# An antibody Fv meets an Arm DNA-binding domain

Our starting design is an antibody Fv that sits across the strands and helices of its target, a bacterial Arm DNA-binding domain-containing protein.

The target: MPLADLAIRRAKPADKPQKLSDAGGLYLYVTVAGAKSWRWKYRFGGKEKVLALGLYPDVSLASARDARDDARRLLAQRGGPRASTRRPQRRPP

The starting design: VH: QVQLVQSGAEVKKPGASVKVSCKAFGYTSLFHNIHWVRQAPGQGLEWVGWIIPLSGYTNYAQKFQGRVTMTRDTSISTAYMELSRLRSDDTAVYYCAREDFIEQKLDIWGQGTMVTVSS VL: DIQMTQSPSSVSASVGDRVTIACRASESIDDDLNWYQQRPGKAPQLLIYAASNLQSGVPSRFSGSGSGTDFTLTINSLQPEDFATYYCQQNYDDSYTFGGGTKLEIK

Here is the predicted structure of the unmutated complex.
Amino acid sequence: MPLADLAIRRAKPADKPQKLSDAGGLYLYVTVAGAKSWRWKYRFGGKEKVLALGLYPDVSLASARDARDDARRLLAQRGGPRASTRRPQRRPP
Amino acid sequence: QVQLVQSGAEVKKPGASVKVSCKAFGYTSLFHNIHWVRQAPGQGLEWVGWIIPLSGYTNYAQKFQGRVTMTRDTSISTAYMELSRLRSDDTAVYYCAREDFIEQKLDIWGQGTMVTVSS
Amino acid sequence: DIQMTQSPSSVSASVGDRVTIACRASESIDDDLNWYQQRPGKAPQLLIYAASNLQSGVPSRFSGSGSGTDFTLTINSLQPEDFATYYCQQNYDDSYTFGGGTKLEIK
């Protein structure tokens, strides 16, 4: 299920880090200290990798999604069996 | 062609600050982090930190926490590193380098900026 | 912090020799290890990324191997232009720690 602004604002730190998933490999990583970090998970060369995009709220949900889409496009231009990422499962209105 | 072009050599007194610039050409992506790496005369490479141009978020080596500030101006494709409270052992060549975000490697390096701190 | 130890600190070799340079990480870094060449007075250049992948434009006489904590850079059939200092560098965590370097001198 795609992430909503309300869920991001309500997210509170806990004893363990939390991942709030959006789509296409994008998630918000909530640290034990309470920082909310946008991250993008992708695969390249048979290995899973993570790109940090910046902190919420300086990077908005919309900006994080735009960054994910741009990063996915650049990854696809590299092409071949080494490159992969999650496909969007659903687009929220 | 992709390249990074840095500002010119600087001579500073102990206690001053220096701000080095790194202008990117030949690409527009904001995902490629800009790293700063320094090299004192006759010494090895020492990582200073990186900045995400997209967000301005930074990560500094512990040694430089409190003395280094990295910023960027995306409208002119330029990253900056400012080092304060300079001392003689800050004399070094300061490089900027682009991290290719896909393979997480420093594939493009600037020409280096010599910063001399003389008493 | 992950510490990177290179050995030897310097090596002398002749044109045509096979040279091996070692890099050891203080903890496992999987294959998140890059190698750079720096010729005197020049900026570093990327040679090898992800332990064993040759960067575009780098001659095939260069190769990298290893995973975990122990890594090697090998130069087969050393050429005069290979006179340089070589650095390993980890990117397993958010920091980019370099090894101390290995200076390769041609006899």

Binder residues are marked heavy or light and numbered sequentially along each chain. Heavy Phe31, Phe101 and Ile102 cover a largely nonpolar target surface that includes Leu51, Leu53, Ala71, Leu74 and Leu75, while CDR-H2 follows the target strand from Ala52 to Leu55. Heavy Asp100 and Glu103 pair with target Arg78, and light Asp31 and Asp32 with target Lys47.

All structures and binding outcomes here are computed predictions, not measurements. Each variant is built on and compared with the reference, the best design so far.

## 1. Heavy p.Tyr57Val

Heavy Tyr57, in CDR-H2, rests against target Leu55. Can you tell whether a valine here damages the interface?

Yes, predicted binding suffers, and tyrosine stays. Valine only grazes target Leu55, probably because it is too short to cover what the ring covers.

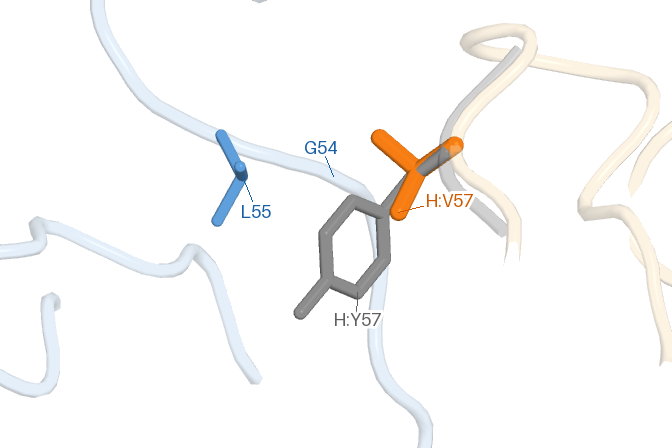
Heavy p.Tyr57Val beside target Gly54 and Leu55, with the old side chain gray, the new one orange and target residues blue. Dashes in these pictures mark polar contacts in a single prediction; only those that persist from model to model count as bonds in the text.

## 2. Heavy p.Leu54Lys + light p.Asn53Tyr

Heavy Leu54, in CDR-H2, lies against target Leu53, while light Asn53, in CDR-L2, has no regular partner. Would lysine and tyrosine, respectively, make the Fv bind any differently?

Yes, it is predicted to bind far more weakly, and both are dropped. No reliable pose emerges. Putting a charge against a nonpolar patch is a plausible cause, but we cannot separate the two replacements.

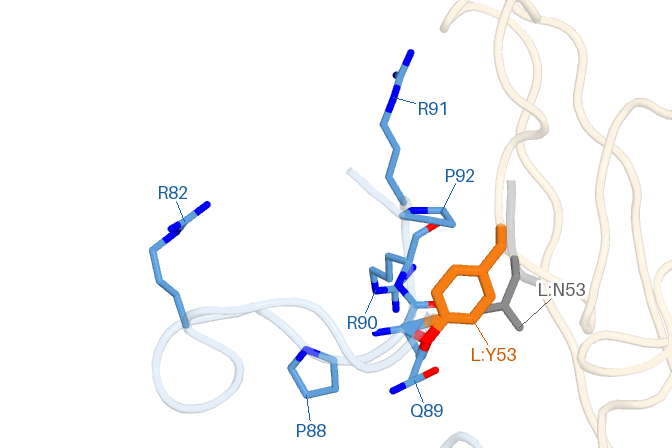
Light p.Asn53Tyr with target Arg82 and the stretch from Pro88 to Pro92.

## 3. Heavy p.Leu54Met

Stay with heavy Leu54 and its partner, target Leu53. Suppose I claim that methionine here impairs recognition. True?

Not true: predicted recognition stays about level, and the reference stands. Methionine keeps target Leu53 and also reaches Ala67. The site seems to accept another flexible nonpolar chain, though the added contact brings no clear gain.

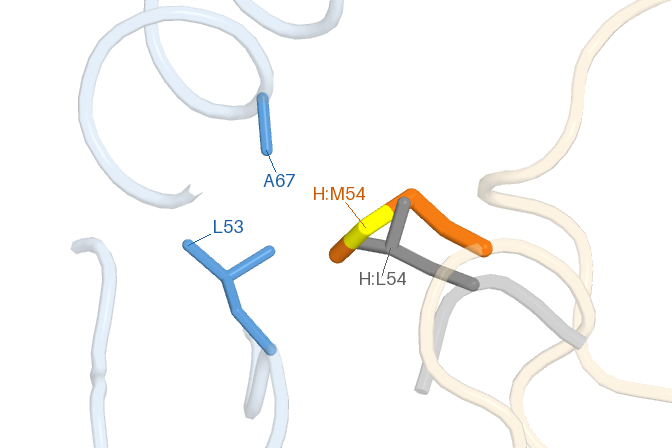
Heavy p.Leu54Met with target Leu53 and Ala67.

## 4. Light p.Asp32Tyr

Light Asp32, in CDR-L1, forms a salt bridge with target Lys47. With tyrosine in its place, is binding preserved, improved or reduced?

Greatly reduced, says the prediction, so aspartate stays. The complex cannot be placed with confidence. We can only suspect that a bulky, uncharged ring fits poorly beside this lysine-bearing strand.

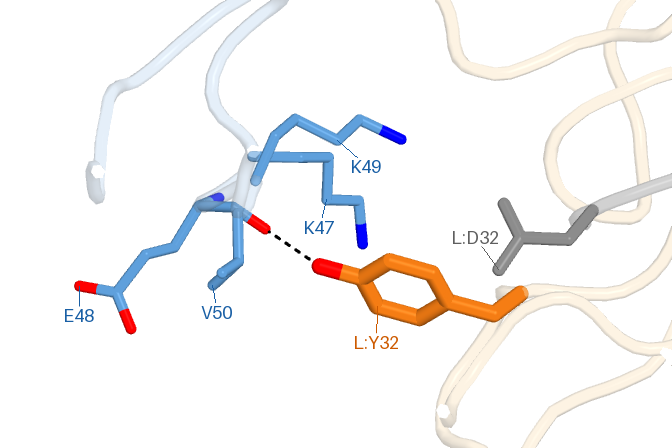
Light p.Asp32Tyr with target Lys47, Glu48, Lys49 and Val50.

## 5. Heavy p.Phe31Leu + heavy p.Ile102Phe

Heavy Phe31, in CDR-H1, touches target Leu53, Ala67, Asp70, Ala71 and Leu74. Heavy Ile102, in CDR-H3, meets target Phe44, Leu75 and Arg78, and its backbone hydrogen-bonds to Tyr42. Does shrinking the first and enlarging the second damage the interface?

Yes, binding is expected to suffer, and neither is kept. The pose is too uncertain to read contacts from. Both side chains remain hydrophobic, which suggests a problem of shape at one site or both.

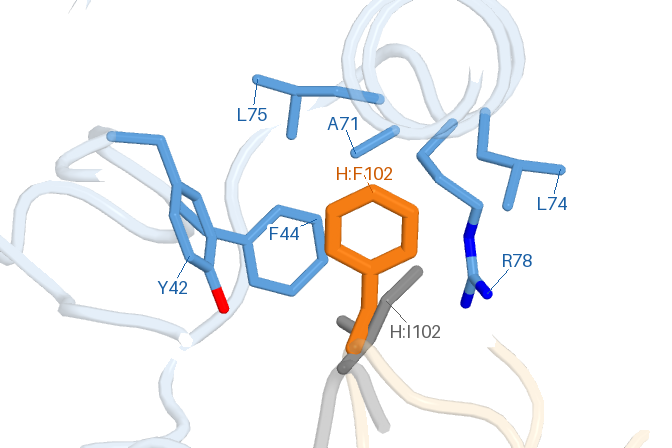
Heavy p.Ile102Phe among target Tyr42, Phe44, Leu74, Leu75 and Arg78.

## 6. Light p.Asp32Glu

Return to light Asp32, paired with target Lys47. Would the longer acid, glutamate, bind any differently?

No, predicted binding is essentially unchanged, and we keep the reference. Yet glutamate makes no lasting target contact. This salt bridge therefore looks dispensable, and tyrosine's trouble more likely lies in its bulk or its lack of negative charge.

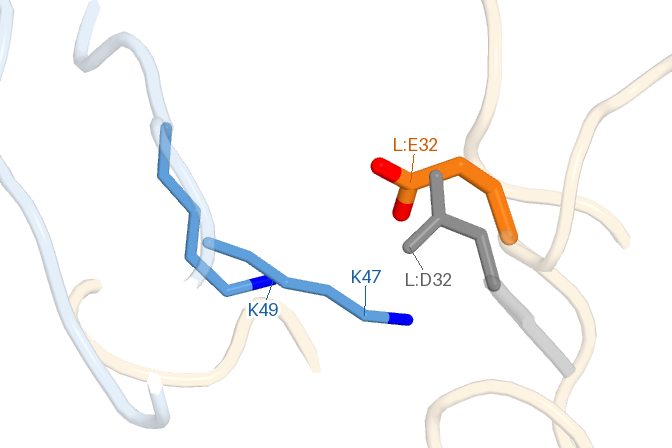
Light p.Asp32Glu with target Lys47 and Lys49.

## 7. Heavy p.Leu30Lys

Heavy Leu30, in CDR-H1, has no consistent contact with the target. Is it true that a lysine here would impair recognition?

No, predicted recognition improves, and this variant becomes the reference. Heavy Lys30 forms a salt bridge with target Asp70. The gain probably comes from giving an idle position the reach and charge to meet an acid on the target's helix.

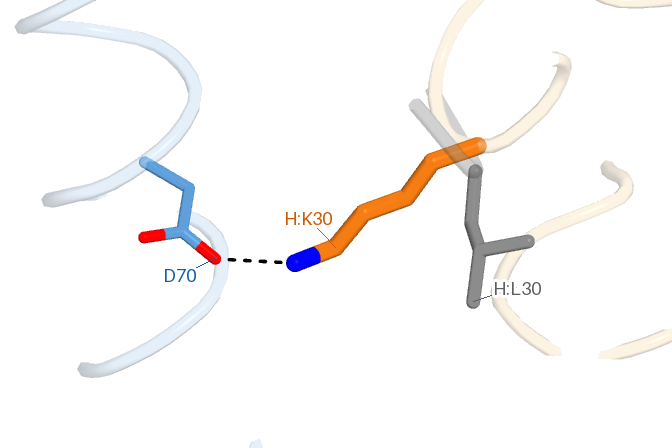
Heavy p.Leu30Lys with target Asp70.

## 8. Heavy p.Leu54Trp + light p.Asn91Tyr

Heavy Leu54 touches target Leu53, and light Asn91, in CDR-L3, has no steady partner. When both become aromatic, is binding preserved, improved or reduced?

Improved in the prediction, and both are carried forward. Heavy Trp54 spans target Leu53, Val59 and Ala67, while light Tyr91 just brushes target Lys49. CDR-H3 adjusts too: heavy Phe101 trades packing against target Leu74 for Tyr42, heavy Gln104 moves its hydrogen bond from the target's Val50 backbone to Lys49, and heavy Ile102 loses its backbone bond to target Tyr42. Tryptophan's broader nonpolar cover is an attractive explanation, but neither replacement is tested alone.

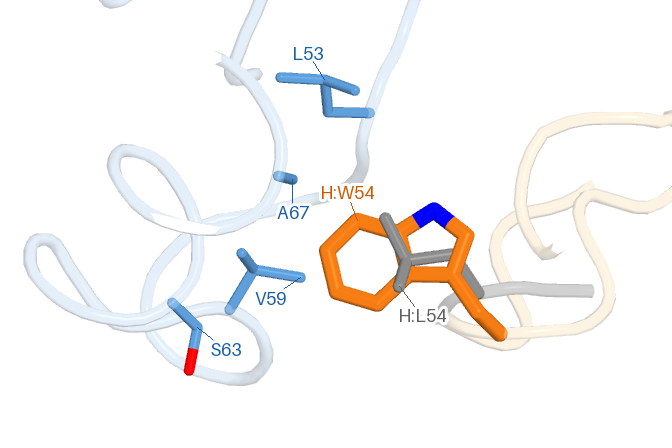
Heavy p.Leu54Trp with target Leu53, Val59, Ser63 and Ala67.

## 9. Light p.Asn53Gln

Light Asn53 makes no regular contact with the target. Would you say that lengthening it to glutamine harms the interface?

No, modelled binding holds, and the reference stays. Glutamine finds no partner either, which probably explains the indifference. Heavy Phe101 loses touch with target Ala71 at no evident cost.

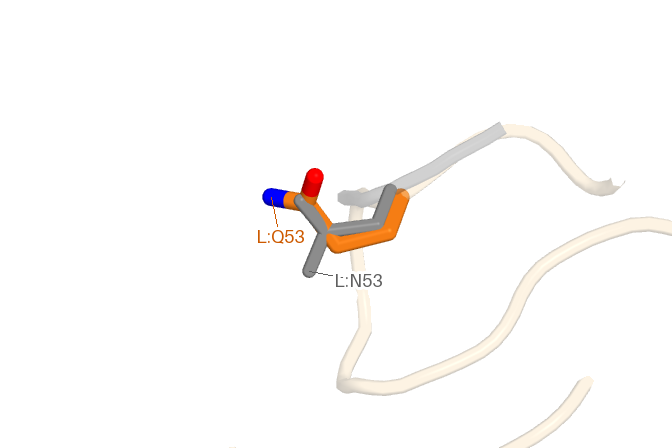
Light p.Asn53Gln, with no target residue near enough to draw.

## 10. Heavy p.Ser29Trp + heavy p.Phe31Arg

In CDR-H1, heavy Ser29 skims target Leu74, while heavy Phe31 now nestles among target Leu51, Leu53, Ala67, Asp70, Ala71 and Leu74. Would tryptophan and arginine, respectively, change how the Fv binds?

Yes, computed binding is far weaker, and both are discarded. There is no trustworthy pose. Burying arginine among leucines and alanines is probably costly even with target Asp70 nearby, though crowding by the tryptophan could contribute.

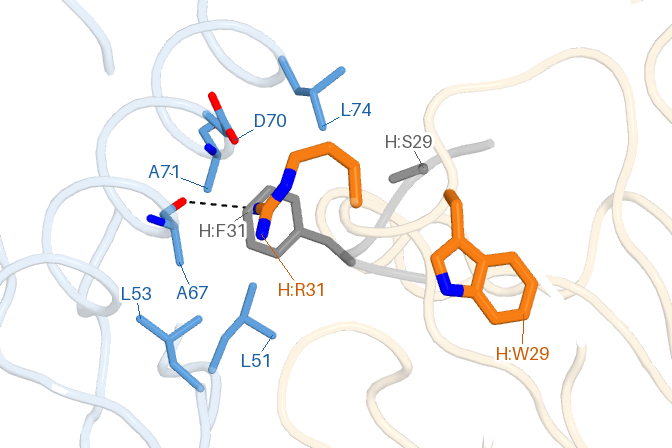
Heavy p.Ser29Trp + heavy p.Phe31Arg with target Leu51, Leu53, Asp70 and Leu74.

## 11. Heavy p.Ile52Leu

Heavy Ile52, in CDR-H2, leans on target Ala52 and Leu53. Here is a claim: its isomer leucine would impair recognition. True?

Not true: recognition is predicted to improve, giving us a new reference. Leucine retains only target Leu53, so the contacts do not explain the gain.

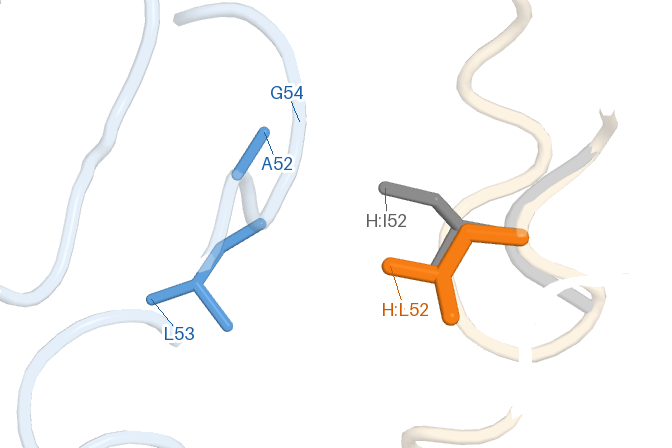
Heavy p.Ile52Leu with target Ala52, Leu53 and Gly54.

## 12. Heavy p.Phe31Leu + heavy p.His32Asp

Heavy Phe31 bridges target Leu51 and Leu53 and the helix from Ala67 to Leu74. Its neighbour, heavy His32, has no stable target contact. With leucine and aspartate there, is binding preserved, improved or reduced?

Preserved, by prediction, and the reference is unchanged. Leucine holds target Leu51, Leu53 and Ala71 but gives up Ala67, Asp70 and Leu74, and aspartate finds no partner. Meanwhile heavy Trp54 reaches target Ser63, heavy Phe101 shifts its packing from target Tyr42 to Leu74, and heavy Ile102 regains its backbone bond to Tyr42. A level result may conceal opposing effects.

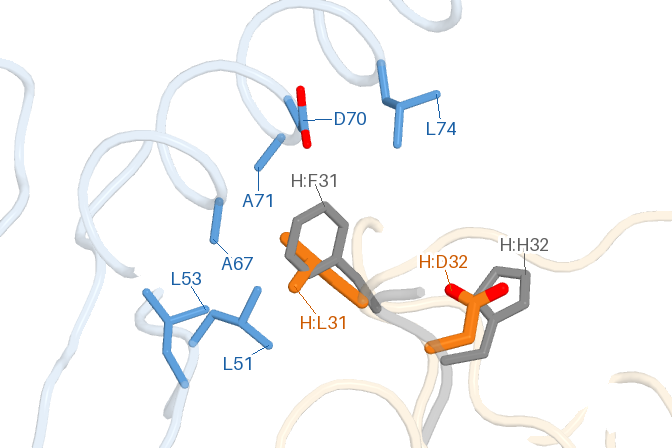
Heavy p.Phe31Leu + heavy p.His32Asp with target Leu51, Leu53, Ala67, Asp70, Ala71 and Leu74.

## 13. Heavy p.Ser55Asn

Heavy Ser55, in CDR-H2, hydrogen-bonds to the backbone of target Leu53. Can you tell whether asparagine damages the interface?

It does not: binding is expected to hold, and serine stays. Asparagine makes the same bond, and heavy Trp54 picks up target Ser63. Either small polar side chain appears able to do the job.

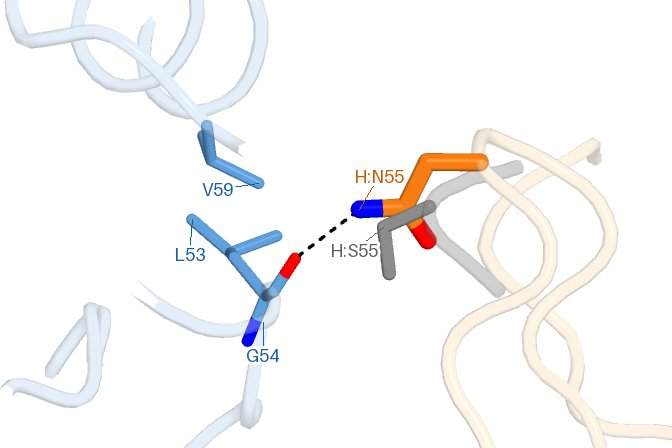
Heavy p.Ser55Asn with target Leu53, Gly54 and Val59.

## 14. Heavy p.Phe101Ile + light p.Tyr49Arg

Heavy Phe101, in CDR-H3, presses against target Tyr42, Leu51 and Ala71, with a backbone hydrogen bond to Tyr42. Light Tyr49, in the framework, has no regular target contact. Would isoleucine and arginine, respectively, bind any differently?

Yes, more weakly in the prediction, so neither is adopted. Isoleucine keeps the backbone bond but packs against target Leu51 alone, and arginine only grazes target Phe44. New packing of heavy Trp54, Ile102 and Glu103 against target Ser63, Tyr42 and Arg78, respectively, does not compensate. Losing the ring is a likely cause, although arginine may share the blame.

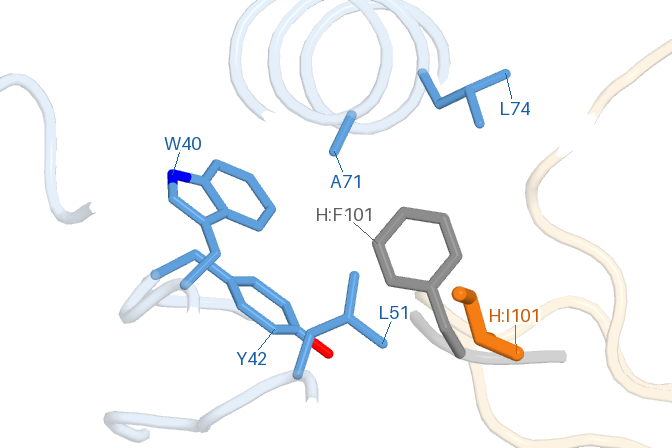
Heavy p.Phe101Ile with target Trp40, Tyr42, Leu51, Ala71 and Leu74.

## 15. Heavy p.His32Asp

Heavy His32, in CDR-H1, still lacks a steady partner on the target. Suppose I say that aspartate here, on its own, impairs recognition. True?

Not true: predicted recognition improves, and this becomes the reference. Aspartate makes no lasting contact itself, but heavy Trp54 gains target Ser63, heavy Tyr57 gains target Leu53, and heavy Phe101 moves its packing from target Tyr42 to Leu74. The effect seems indirect, perhaps through loop shape or attraction to a positively charged target. Now recall variant 12: adding heavy p.Phe31Leu erases this gain, which argues for phenylalanine there.

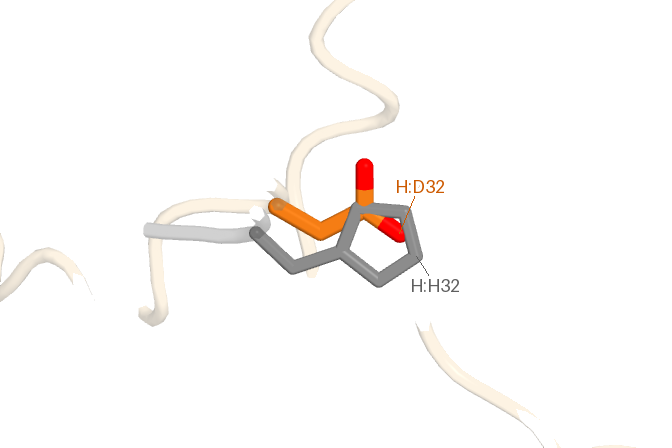
Heavy p.His32Asp, with no target residue near enough to draw.

## 16. Heavy p.Phe101Pro

Heavy Phe101 now covers target Leu51, Ala71 and Leu74, its backbone still bonded to Tyr42. With proline, is binding preserved, improved or reduced?

Reduced, as modelled, and phenylalanine stays. Proline retains the hydrogen bond but none of the packing. Heavy Ile102 picks up target Tyr42 and Leu74, while heavy Phe31, Trp54 and Tyr57 lose target Leu74, Ser63 and Leu53, respectively. Together with variant 14, this suggests that the site needs the ring to fill it.

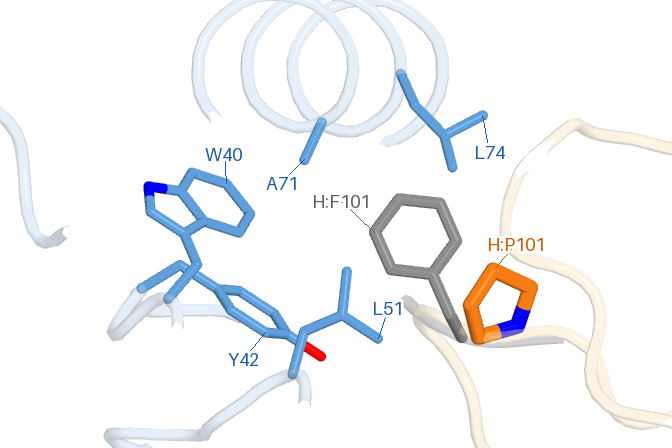
Heavy p.Phe101Pro with target Trp40, Tyr42, Leu51, Ala71 and Leu74.

## 17. Heavy p.Ile102Val

Heavy Ile102 sits against target Phe44, Leu75 and Arg78. Does trimming it to valine damage the interface?

No, predicted binding holds, and the reference stands. Valine keeps the same partners, and heavy Phe101 adds packing against target Tyr42. A compact, branched side chain apparently suffices.

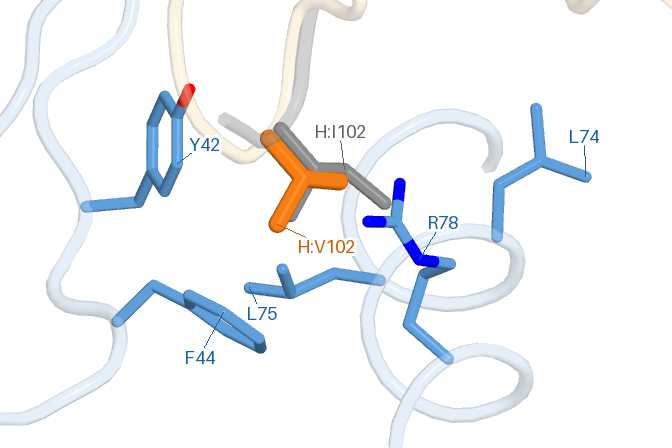
Heavy p.Ile102Val with target Tyr42, Phe44, Leu74, Leu75 and Arg78.

## 18. Heavy p.Asp100Lys

Heavy Asp100, in CDR-H3, forms a salt bridge with target Arg78. Would lysine leave the Fv binding any differently?

Yes, it is predicted to bind more weakly, so aspartate remains. Lysine lies against target Arg78, bringing like charges together. Repulsion in place of attraction is the probable cost.

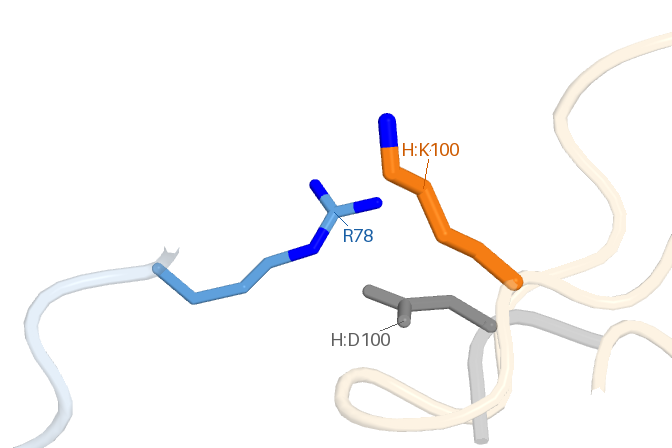
Heavy p.Asp100Lys with target Arg78.

## What does this target want from a binder?

The best design is variant 15, which carries heavy p.Leu30Lys + heavy p.His32Asp + heavy p.Ile52Leu + heavy p.Leu54Trp + light p.Asn91Tyr. It is predicted to bind far better than the start, with a confidently modelled interface.

Its sequence: VH: QVQLVQSGAEVKKPGASVKVSCKAFGYTSKFDNIHWVRQAPGQGLEWVGWILPWSGYTNYAQKFQGRVTMTRDTSISTAYMELSRLRSDDTAVYYCAREDFIEQKLDIWGQGTMVTVSS VL: DIQMTQSPSSVSASVGDRVTIACRASESIDDDLNWYQQRPGKAPQLLIYAASNLQSGVPSRFSGSGSGTDFTLTINSLQPEDFATYYCQQYYDDSYTFGGGTKLEIK

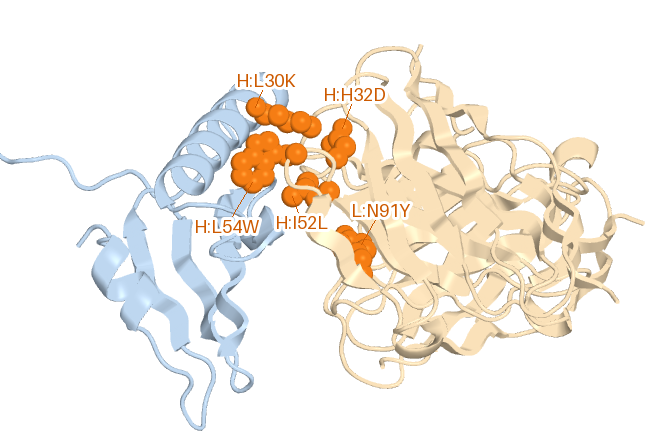
The whole final complex, with the target pale blue, the binder pale orange and side chains that differ from the start as orange spheres.

The predictions favor an aromatic core, with heavy Phe31 and Phe101 over the target's nonpolar surface around Leu51, Ala71 and Leu74, and isoleucine or valine at heavy 102. Along the target strand around Leu53, they favor leucine at heavy 52, a small hydrogen-bonding residue at heavy 55 and tyrosine at heavy 57. Tryptophan at heavy 54 is favored together with light Tyr91.

Around that core, they favor complementary charges: heavy Lys30 for target Asp70, and heavy Asp100 for target Arg78. Heavy Glu103 and light Asp31 also form salt bridges, and heavy Gln104 bonds to target Lys49, though none of these is varied. Either acid serves at light 32, and aspartate helps at heavy 32 without a direct contact.

They disfavor smaller side chains at heavy 31, 57 and 101, a positive charge at heavy 100, and tyrosine at light 32. Positive charges at heavy 31 or 54 and a ring at heavy 102 also look risky, though that evidence comes only from paired replacements.